Interviewer: The nanobody covers a mostly helical surface on a Collinsella toxin of the RelE/ParE family, from a type II toxin-antitoxin system.

The target sequence is: MRSVVYADNFADNVAAIYSHRVLSLLDRRLAAIESHPFIGNPNVRPSLTERFGPTLRTFPVPPYTIVYRYDDERDRLEFLSLPYDHSVW

The starting binder is: QWQLVESGGGLVQAGGSLRLSCTASGFTFSDNKFGWYRQTAGNEREWVAFIFRTGLTIYADSVKGRFTISRDNAKNTVYLQMNSLKPEDTAVYYCATDDEDESLLSDKYGYWGQGTPVTVSS

This is the structural model for those sequences.
């Protein structure tokens, strides 16, 4: 059974979203990532790797981007951050 | 045909607890996200909590630590456990969702229950 964890920072980012359409798109993207953890882009900015460690992936939910990690050996997904696309992320 | 039915509201003393239920029919429950909202006599509808299909939950600041949203996909039911209730929590509570296809075309929930009234006395 796949383990899924949402960091407090990620949940706080989501709670700030007012757009129902964006929340619905996020809902679909979370489900897609949970089913296929390797679909996100593994080429992430060094600043993210410095903050969250290695093996990160990103996936867009405009105007936001999901930052997550998948540990294949433990079958563990960690949703870490949801930065706004126009900000420094 | 989509239908949402809330239940579990009532009168409760401040500091008490209450559990609301929202039973959904007419659509695939496990493919949908759900929210709880509340509305006071002043006609202000306020978001309370939200649960994603994956189980992620988020809360309004006014209820964090006191309310818990959960879902039981086998029973097609969403719950709102309300602890440490305050008179300010007095409202009609609604659950809401939308058709998955419609949610990408609209910035509004399309489906709401009839509401269940909650009164918290001091």
């Amino acid at each position: 059974m796949r383990s899924v964890v949402y960091a407090d920072n990620f949940a706080d980012n989501v709670a700030a979203i007012y757009s129902h359409r964006v929340l619905s798109l996020l809902d679909r993207r979370l489900a897609a990532i949970e089913s296929h953890p390797f679909i996100g882009n593994p080429n992430v900015r060094p600043s993210l790797t410095e903050r969250f460690g290695p093996t990160l992936r990103t996936f867009p939910v405009p105007p936001y981007t999901i930052v997550y990690r998948y540990d294949d050996e433990r079958d563990r997904l960690e949703f870490l951050s949801l930065p706004y696309d126009h900000s420094v992320w | 045909q989509w239908q949402l039915v809330e239940s579990g509201g009532g009168l409760v003393q401040a500091g008490g607890s209450l559990r609301l239920s929202c039973t959904a029919s007419g659509f695939t429950f496990s493919d949908n996200k759900f929210g709880w909202y509340r509305q006071t006599a002043g006609n202000e509808r306020e978001w309370v909590a939200f649960i994603f299909r994956t189980g992620l939950t988020i809360y309004a600041d006014s209820v964090k630590g006191r309310f818990t949203i959960s879902r039981d996909n086998a029973k097609n039911t969403v719950y709102l456990q309300m602890n440490s209730l305050k008179p300010e929590d007095t409202a009609v509570y609604y659950c809401a969702t939308d058709d998955e296809d419609e949610s990408l075309l609209s910035d509004k929930y399309g489906y709401w229950g009839q509401g269940t009234p909650v009164t918290v006395s001091s």

What does that surface look like?

Designer: Target Y6, F10, V14 and L30 form a largely nonpolar patch under the binder's CDR2 loop. Beside it, target H20, R21, S24, D27 and R28 form a polar stretch that meets mainly CDR1 and CDR3. Numbering is sequential along each chain, with no antibody scheme. All structures and outcomes here are computed predictions, unconfirmed by experiment.

Interviewer: Each round edits the best binder so far, the parent sequence. What comes of K33Y, L104N and Y109L?

Designer: Predicted affinity falls sharply. In the parent, K33 hydrogen-bonds to target H20 and S24, L104 lies against target S24, L25 and R28, and Y109 touches target H20. The variant cannot be placed reliably, so its contacts are unknown.

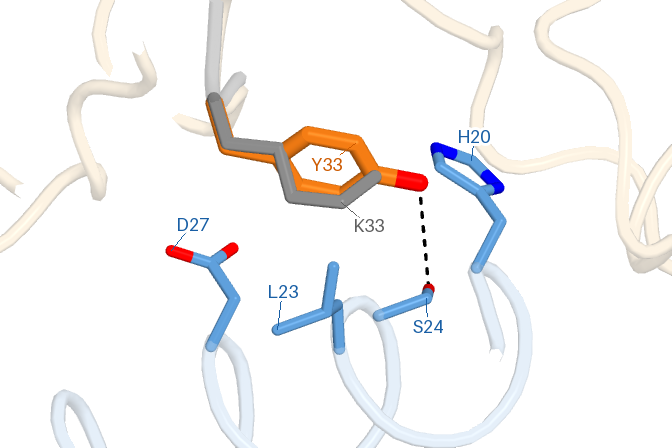
K33Y beside target H20, L23, S24 and D27, with the old side chain gray, the new one orange and target residues blue. Throughout, dashed lines are the polar contacts of just the one model drawn; the discussion ignores those that don't recur across predictions.

Interviewer: And L56Y, D98Y and E100W?

Designer: They come out far behind in the prediction, with no dependable pose. Binder L56 normally sits on the nonpolar patch, D98 hydrogen-bonds to target H20, and E100 forms a salt bridge with target R28. Large aromatics may be poor substitutes for acids facing those polar partners.

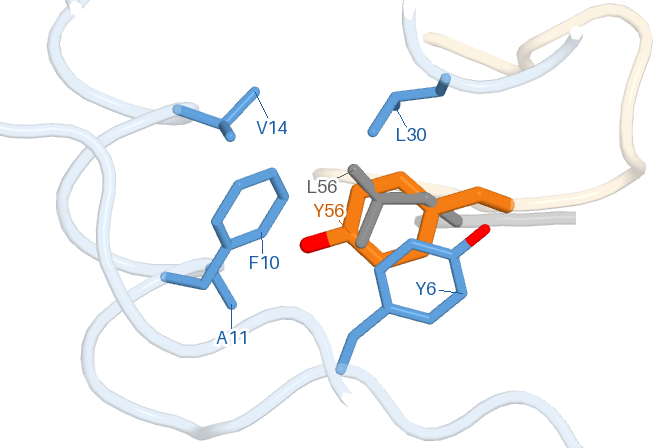
L56Y among target Y6, F10, A11, V14 and L30.

Interviewer: What about K33L with E100G?

Designer: That pair is expected to reduce affinity greatly. The binding geometry becomes uncertain, but leucine cannot make lysine's side-chain hydrogen bonds, and glycine has no charge to offer target R28.

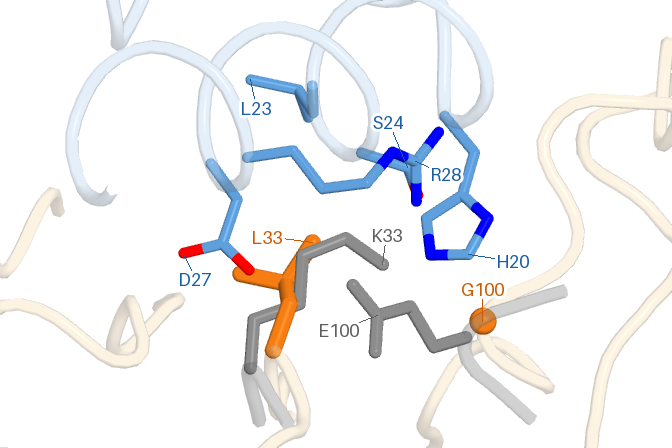
K33L and E100G near target H20, S24, D27 and R28.

Interviewer: How do K33W, D98Y and S103N fare?

Designer: They are far inferior by the score. All three original residues hydrogen-bond to target H20, S24 or both. Two new rings could crowd that area, though there is no trustworthy structure to show it.

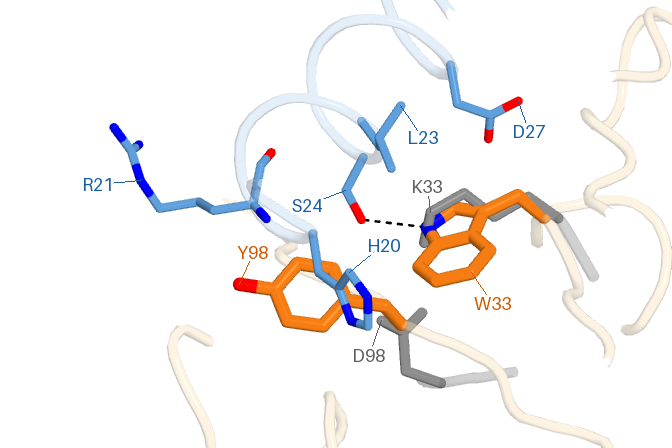
K33W and D98Y beside target H20, R21, S24 and D27.

Interviewer: What happens with T54I and L56F?

Designer: Predicted affinity rises, and this becomes the parent sequence. Binder I54 gives up threonine's hydrogen bond to target Y6 but rests against that ring, keeps target L30 and A31, and reaches E34. Binder F56 retains target Y6, F10 and V14 and adds A11, while binder W47 gains contact with target A15. Fuller coverage of the nonpolar patch probably outweighs the lost bond, though neither edit can be credited alone.

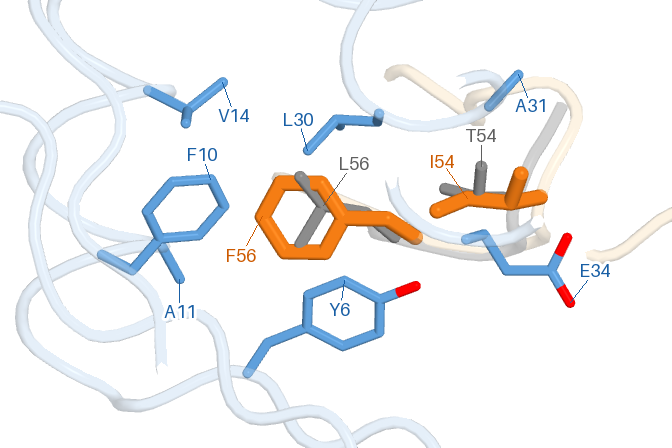
T54I and L56F against target Y6, F10, A11, V14, L30, A31 and E34.

Interviewer: On that parent, what do R53S, K108V and G110I do?

Designer: They are expected to enhance affinity, and all carry forward. Binder R53 has a salt bridge to target D27 but sits near the positive target R28. Serine removes that like-charge pairing and hydrogen-bonds to D27, with the backbone bond preserved. Binder V108 settles against target H20 and R21, where lysine only grazes H20, and I110 adds an H20 contact that glycine lacks. Binder D98 shifts its hydrogen bond from target H20 to S24. Less repulsion and better packing may both contribute.

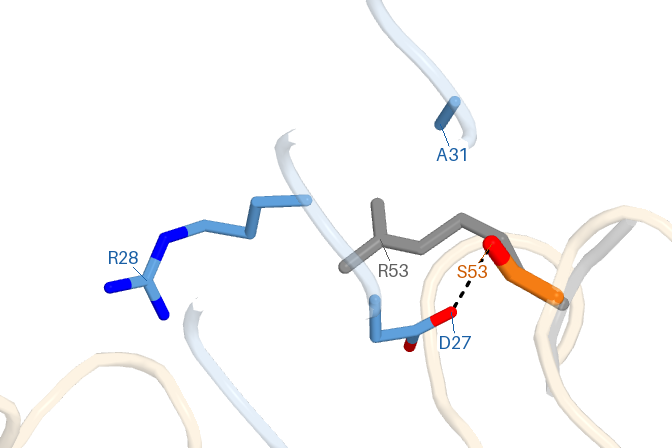
R53S beside target D27, R28 and A31.

Interviewer: What is the result of K33E and I58N?

Designer: They are computed to be strongly unfavorable, and the binder finds no clear placement. Binder K33 lies against target D27, so glutamate would bring two acids together. Asparagine would put a polar group where binder I58 covers the nonpolar target A11, V14 and A15. Either could be costly.

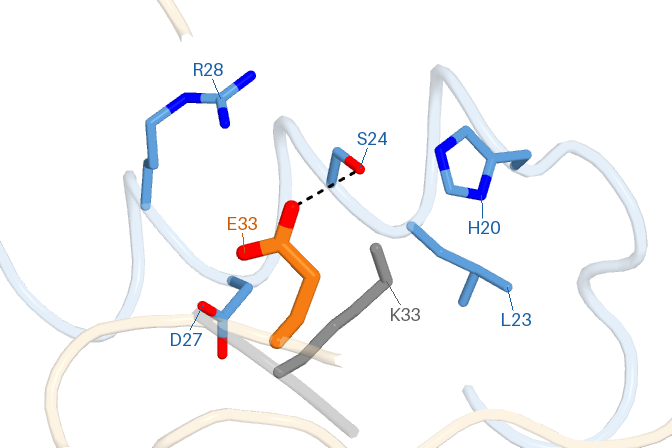
K33E near target H20, L23, S24, D27 and R28.

Interviewer: And N32K, F52R and D98R?

Designer: Predicted affinity falls steeply, with no reliable pose. Binder N32 only brushes target D27, but F52 covers target V14, L26 and D27, and D98 bonds to target S24. Burying a charge in place of the ring, or adding positive charges near the target's arginines, might explain it.

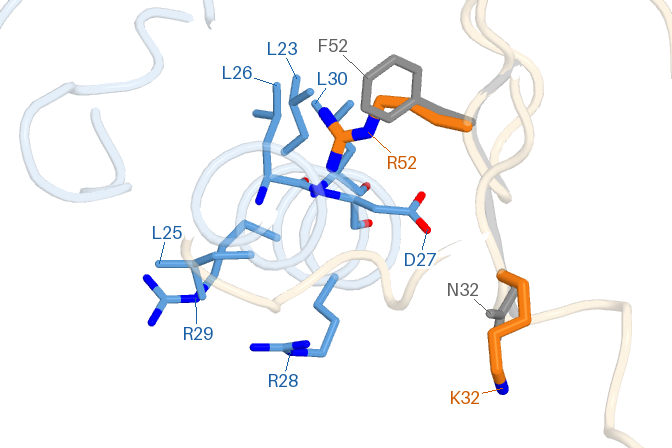
F52R and N32K, overlaid on the parent's pose, near target L23, L26, D27, R28 and L30.

Interviewer: What if K33L is combined with the reversions S53R and I54T?

Designer: That comes out far behind in the prediction. Binder L33 still touches target L23 and D27 but loses lysine's hydrogen bonds. Binder R53 regains both its salt bridge and its closeness to target R28, and T54 again bonds to target Y6. Those restored polar contacts evidently do not make up for the rest.

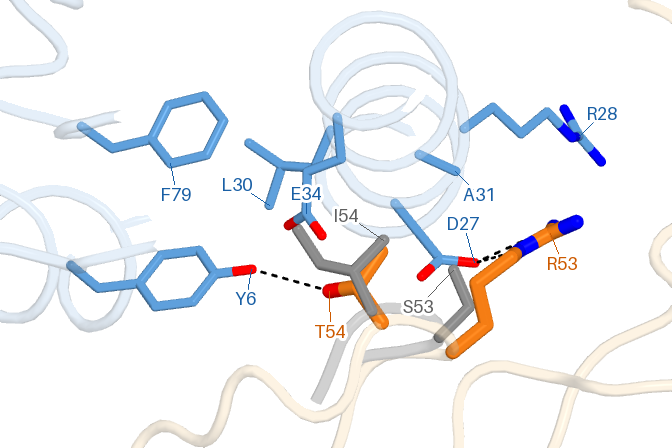
I54T and S53R with target Y6, D27, R28, L30, A31 and E34.

Interviewer: How about S53N, D98N and E100H?

Designer: The set is much inferior by the score. In the parent, these positions hydrogen-bond to target D27, S24 and R28, respectively. The replacements are polar too, so shape or the loss of two negative charges may matter, but the pose is too uncertain to tell.

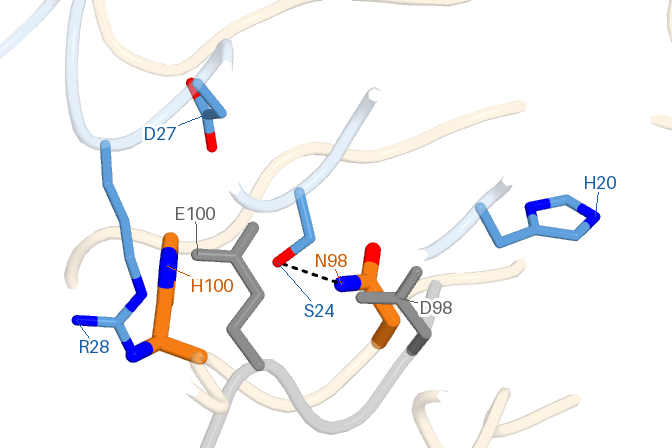
E100H and D98N near target H20, S24, D27 and R28.

Interviewer: What do N32H, K33L and E100G give?

Designer: They are expected to reduce affinity substantially. Binder position 32 stays marginal. Binder L33 loses the hydrogen bonds to target S24 and D27, and G100 only skims target S24 and R28, losing the backbone bond to the latter. A new salt bridge from binder E102 to target R29 apparently cannot compensate.

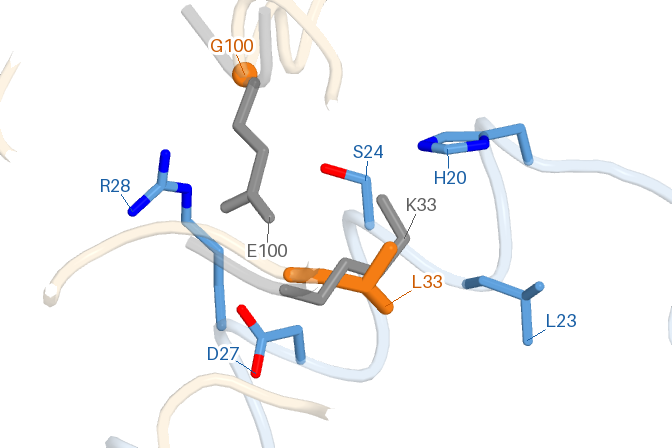
K33L and E100G beside target L23, S24, D27 and R28.

Interviewer: And the round with S53T, F56R and S103D?

Designer: It is computed to be highly unfavorable, leaving no credible placement. Binder S103 is peripheral and S53 bonds to target D27, while F56 lies on the nonpolar patch. Arginine there is a plausible culprit, though it is not tested alone.

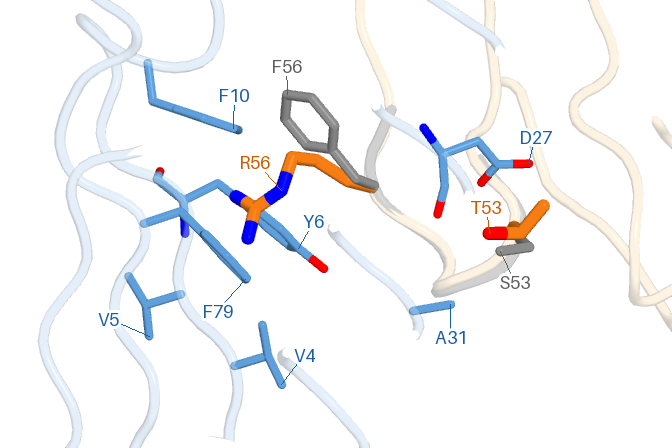
F56R and S53T, overlaid on the parent's pose, near target Y6, F10, D27, A31 and F79.

Interviewer: What follows from F52P, S53N and S103T?

Designer: Predicted affinity falls a long way, and the new contacts cannot be trusted. Proline removes the ring that covers target V14 and L26, and it could distort the neighboring binder backbone that bonds to target D27. Binder S103 has little contact to lose.

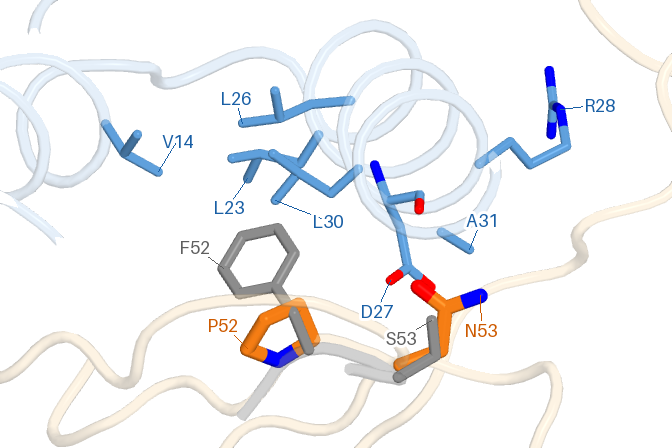
F52P and S53N, overlaid on the parent's pose, near target V14, L26, D27 and L30.

Interviewer: How does K33N with D98T compare?

Designer: It is far inferior by the score. Binder N33 hydrogen-bonds to target D27 but loses lysine's contacts with target L23 and S24. Binder T98 also loses the bond to target S24. Lysine's length may be what lets one residue serve several partners.

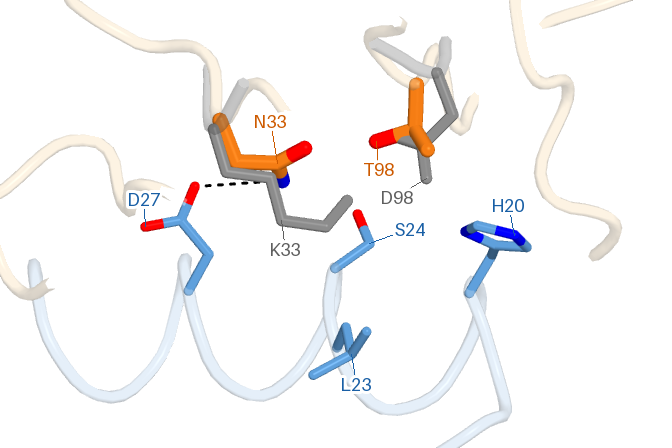
K33N and D98T facing target H20, L23, S24 and D27.

Interviewer: What about F50L, D101Q and L105V?

Designer: They come out ahead in the prediction and enter the parent sequence. Binder L50 touches target L23 just as phenylalanine does, position 101 has no lasting contact either way, and V105 loses a faint one with target R21. These contacts do not explain the gain. The loops may settle differently, since target R28 gains hydrogen bonds with binder D31 and S53 and a salt bridge with binder E100, although binder W47 leaves target A15.

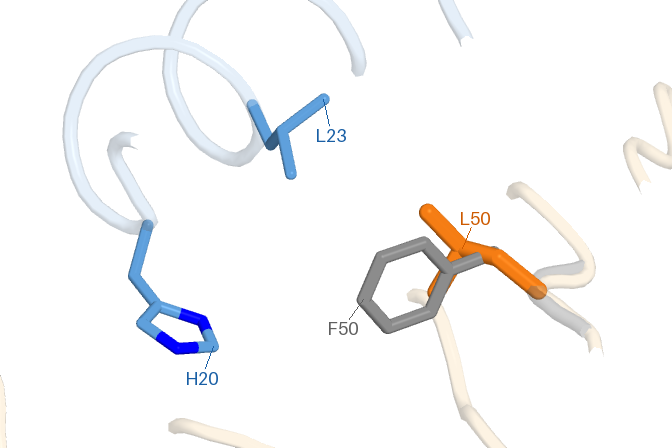
F50L beside target H20 and L23.

Interviewer: What do F52Y, I54M and L104Q do?

Designer: They are expected to reduce affinity markedly, with no well-defined pose. Binder F52 and I54 both lie against target L30, and L104 against target L25 and R28. An added hydroxyl, a more flexible chain and a polar amide could each disturb that packing.

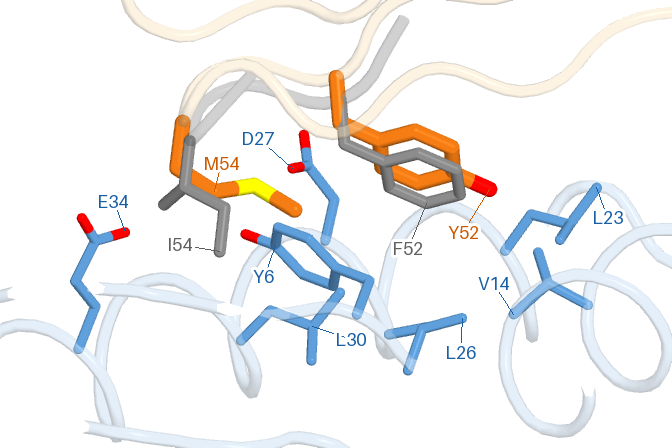
F52Y and I54M among target Y6, V14, L26, D27, L30 and E34.

Interviewer: And D31W, F52Y and V108W?

Designer: They come out far behind in the prediction. In the parent, D31 has a backbone bond with target R28, F52 covers the nonpolar patch and V108 touches target R21. The variant is modelled in a different pose, with W31 on target N43, V44 and R45, Y52 on target P60 and P62, and W108 grazing target H86 and S87. The larger side chains may fit the original site poorly.

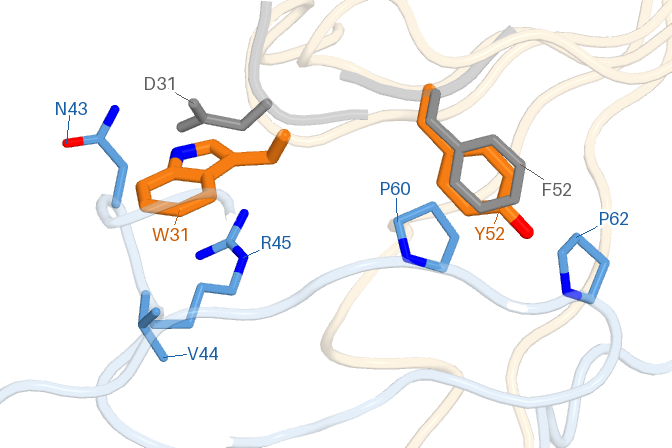
F52Y and D31W, with the parent overlaid on the variant's pose, near target N43, V44, R45, P60 and P62.

Interviewer: Which design is best overall?

Designer: The one carrying F50L, R53S, T54I, L56F, D101Q, L105V, K108V and G110I. Its predicted affinity is far above the starting binder's, and its interface is modelled with confidence.

Its sequence is: QWQLVESGGGLVQAGGSLRLSCTASGFTFSDNKFGWYRQTAGNEREWVALIFSIGFTIYADSVKGRFTISRDNAKNTVYLQMNSLKPEDTAVYYCATDDEQESLVSDVYIYWGQGTPVTVSS

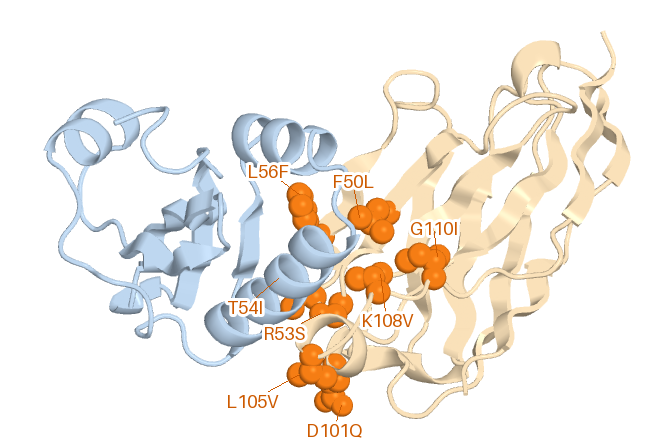
The whole final complex, with the target pale blue, the binder pale orange and side chains that differ from the start as orange spheres.

Interviewer: So what does this target want from a binder?

Designer: The predictions favor a hydrophobic CDR2 face, with binder F52, I54, F56 and I58 covering the patch around target Y6, F10, V14 and L30. Along the polar stretch, they favor a long lysine at binder position 33 reaching target S24 and D27, a small serine at 53 bonding to target D27 and R28, and acids at 98 and 100 for target S24 and R28. Binder L50, L104, V108 and I110 add aliphatic packing on target L23, L25, R21 and H20, respectively.

They disfavor sets of edits that put charged or polar groups on the hydrophobic face, or that replace binder K33, F52, D98 or E100, even by similar residues. Because every round combines edits, the preference at any single position remains an inference.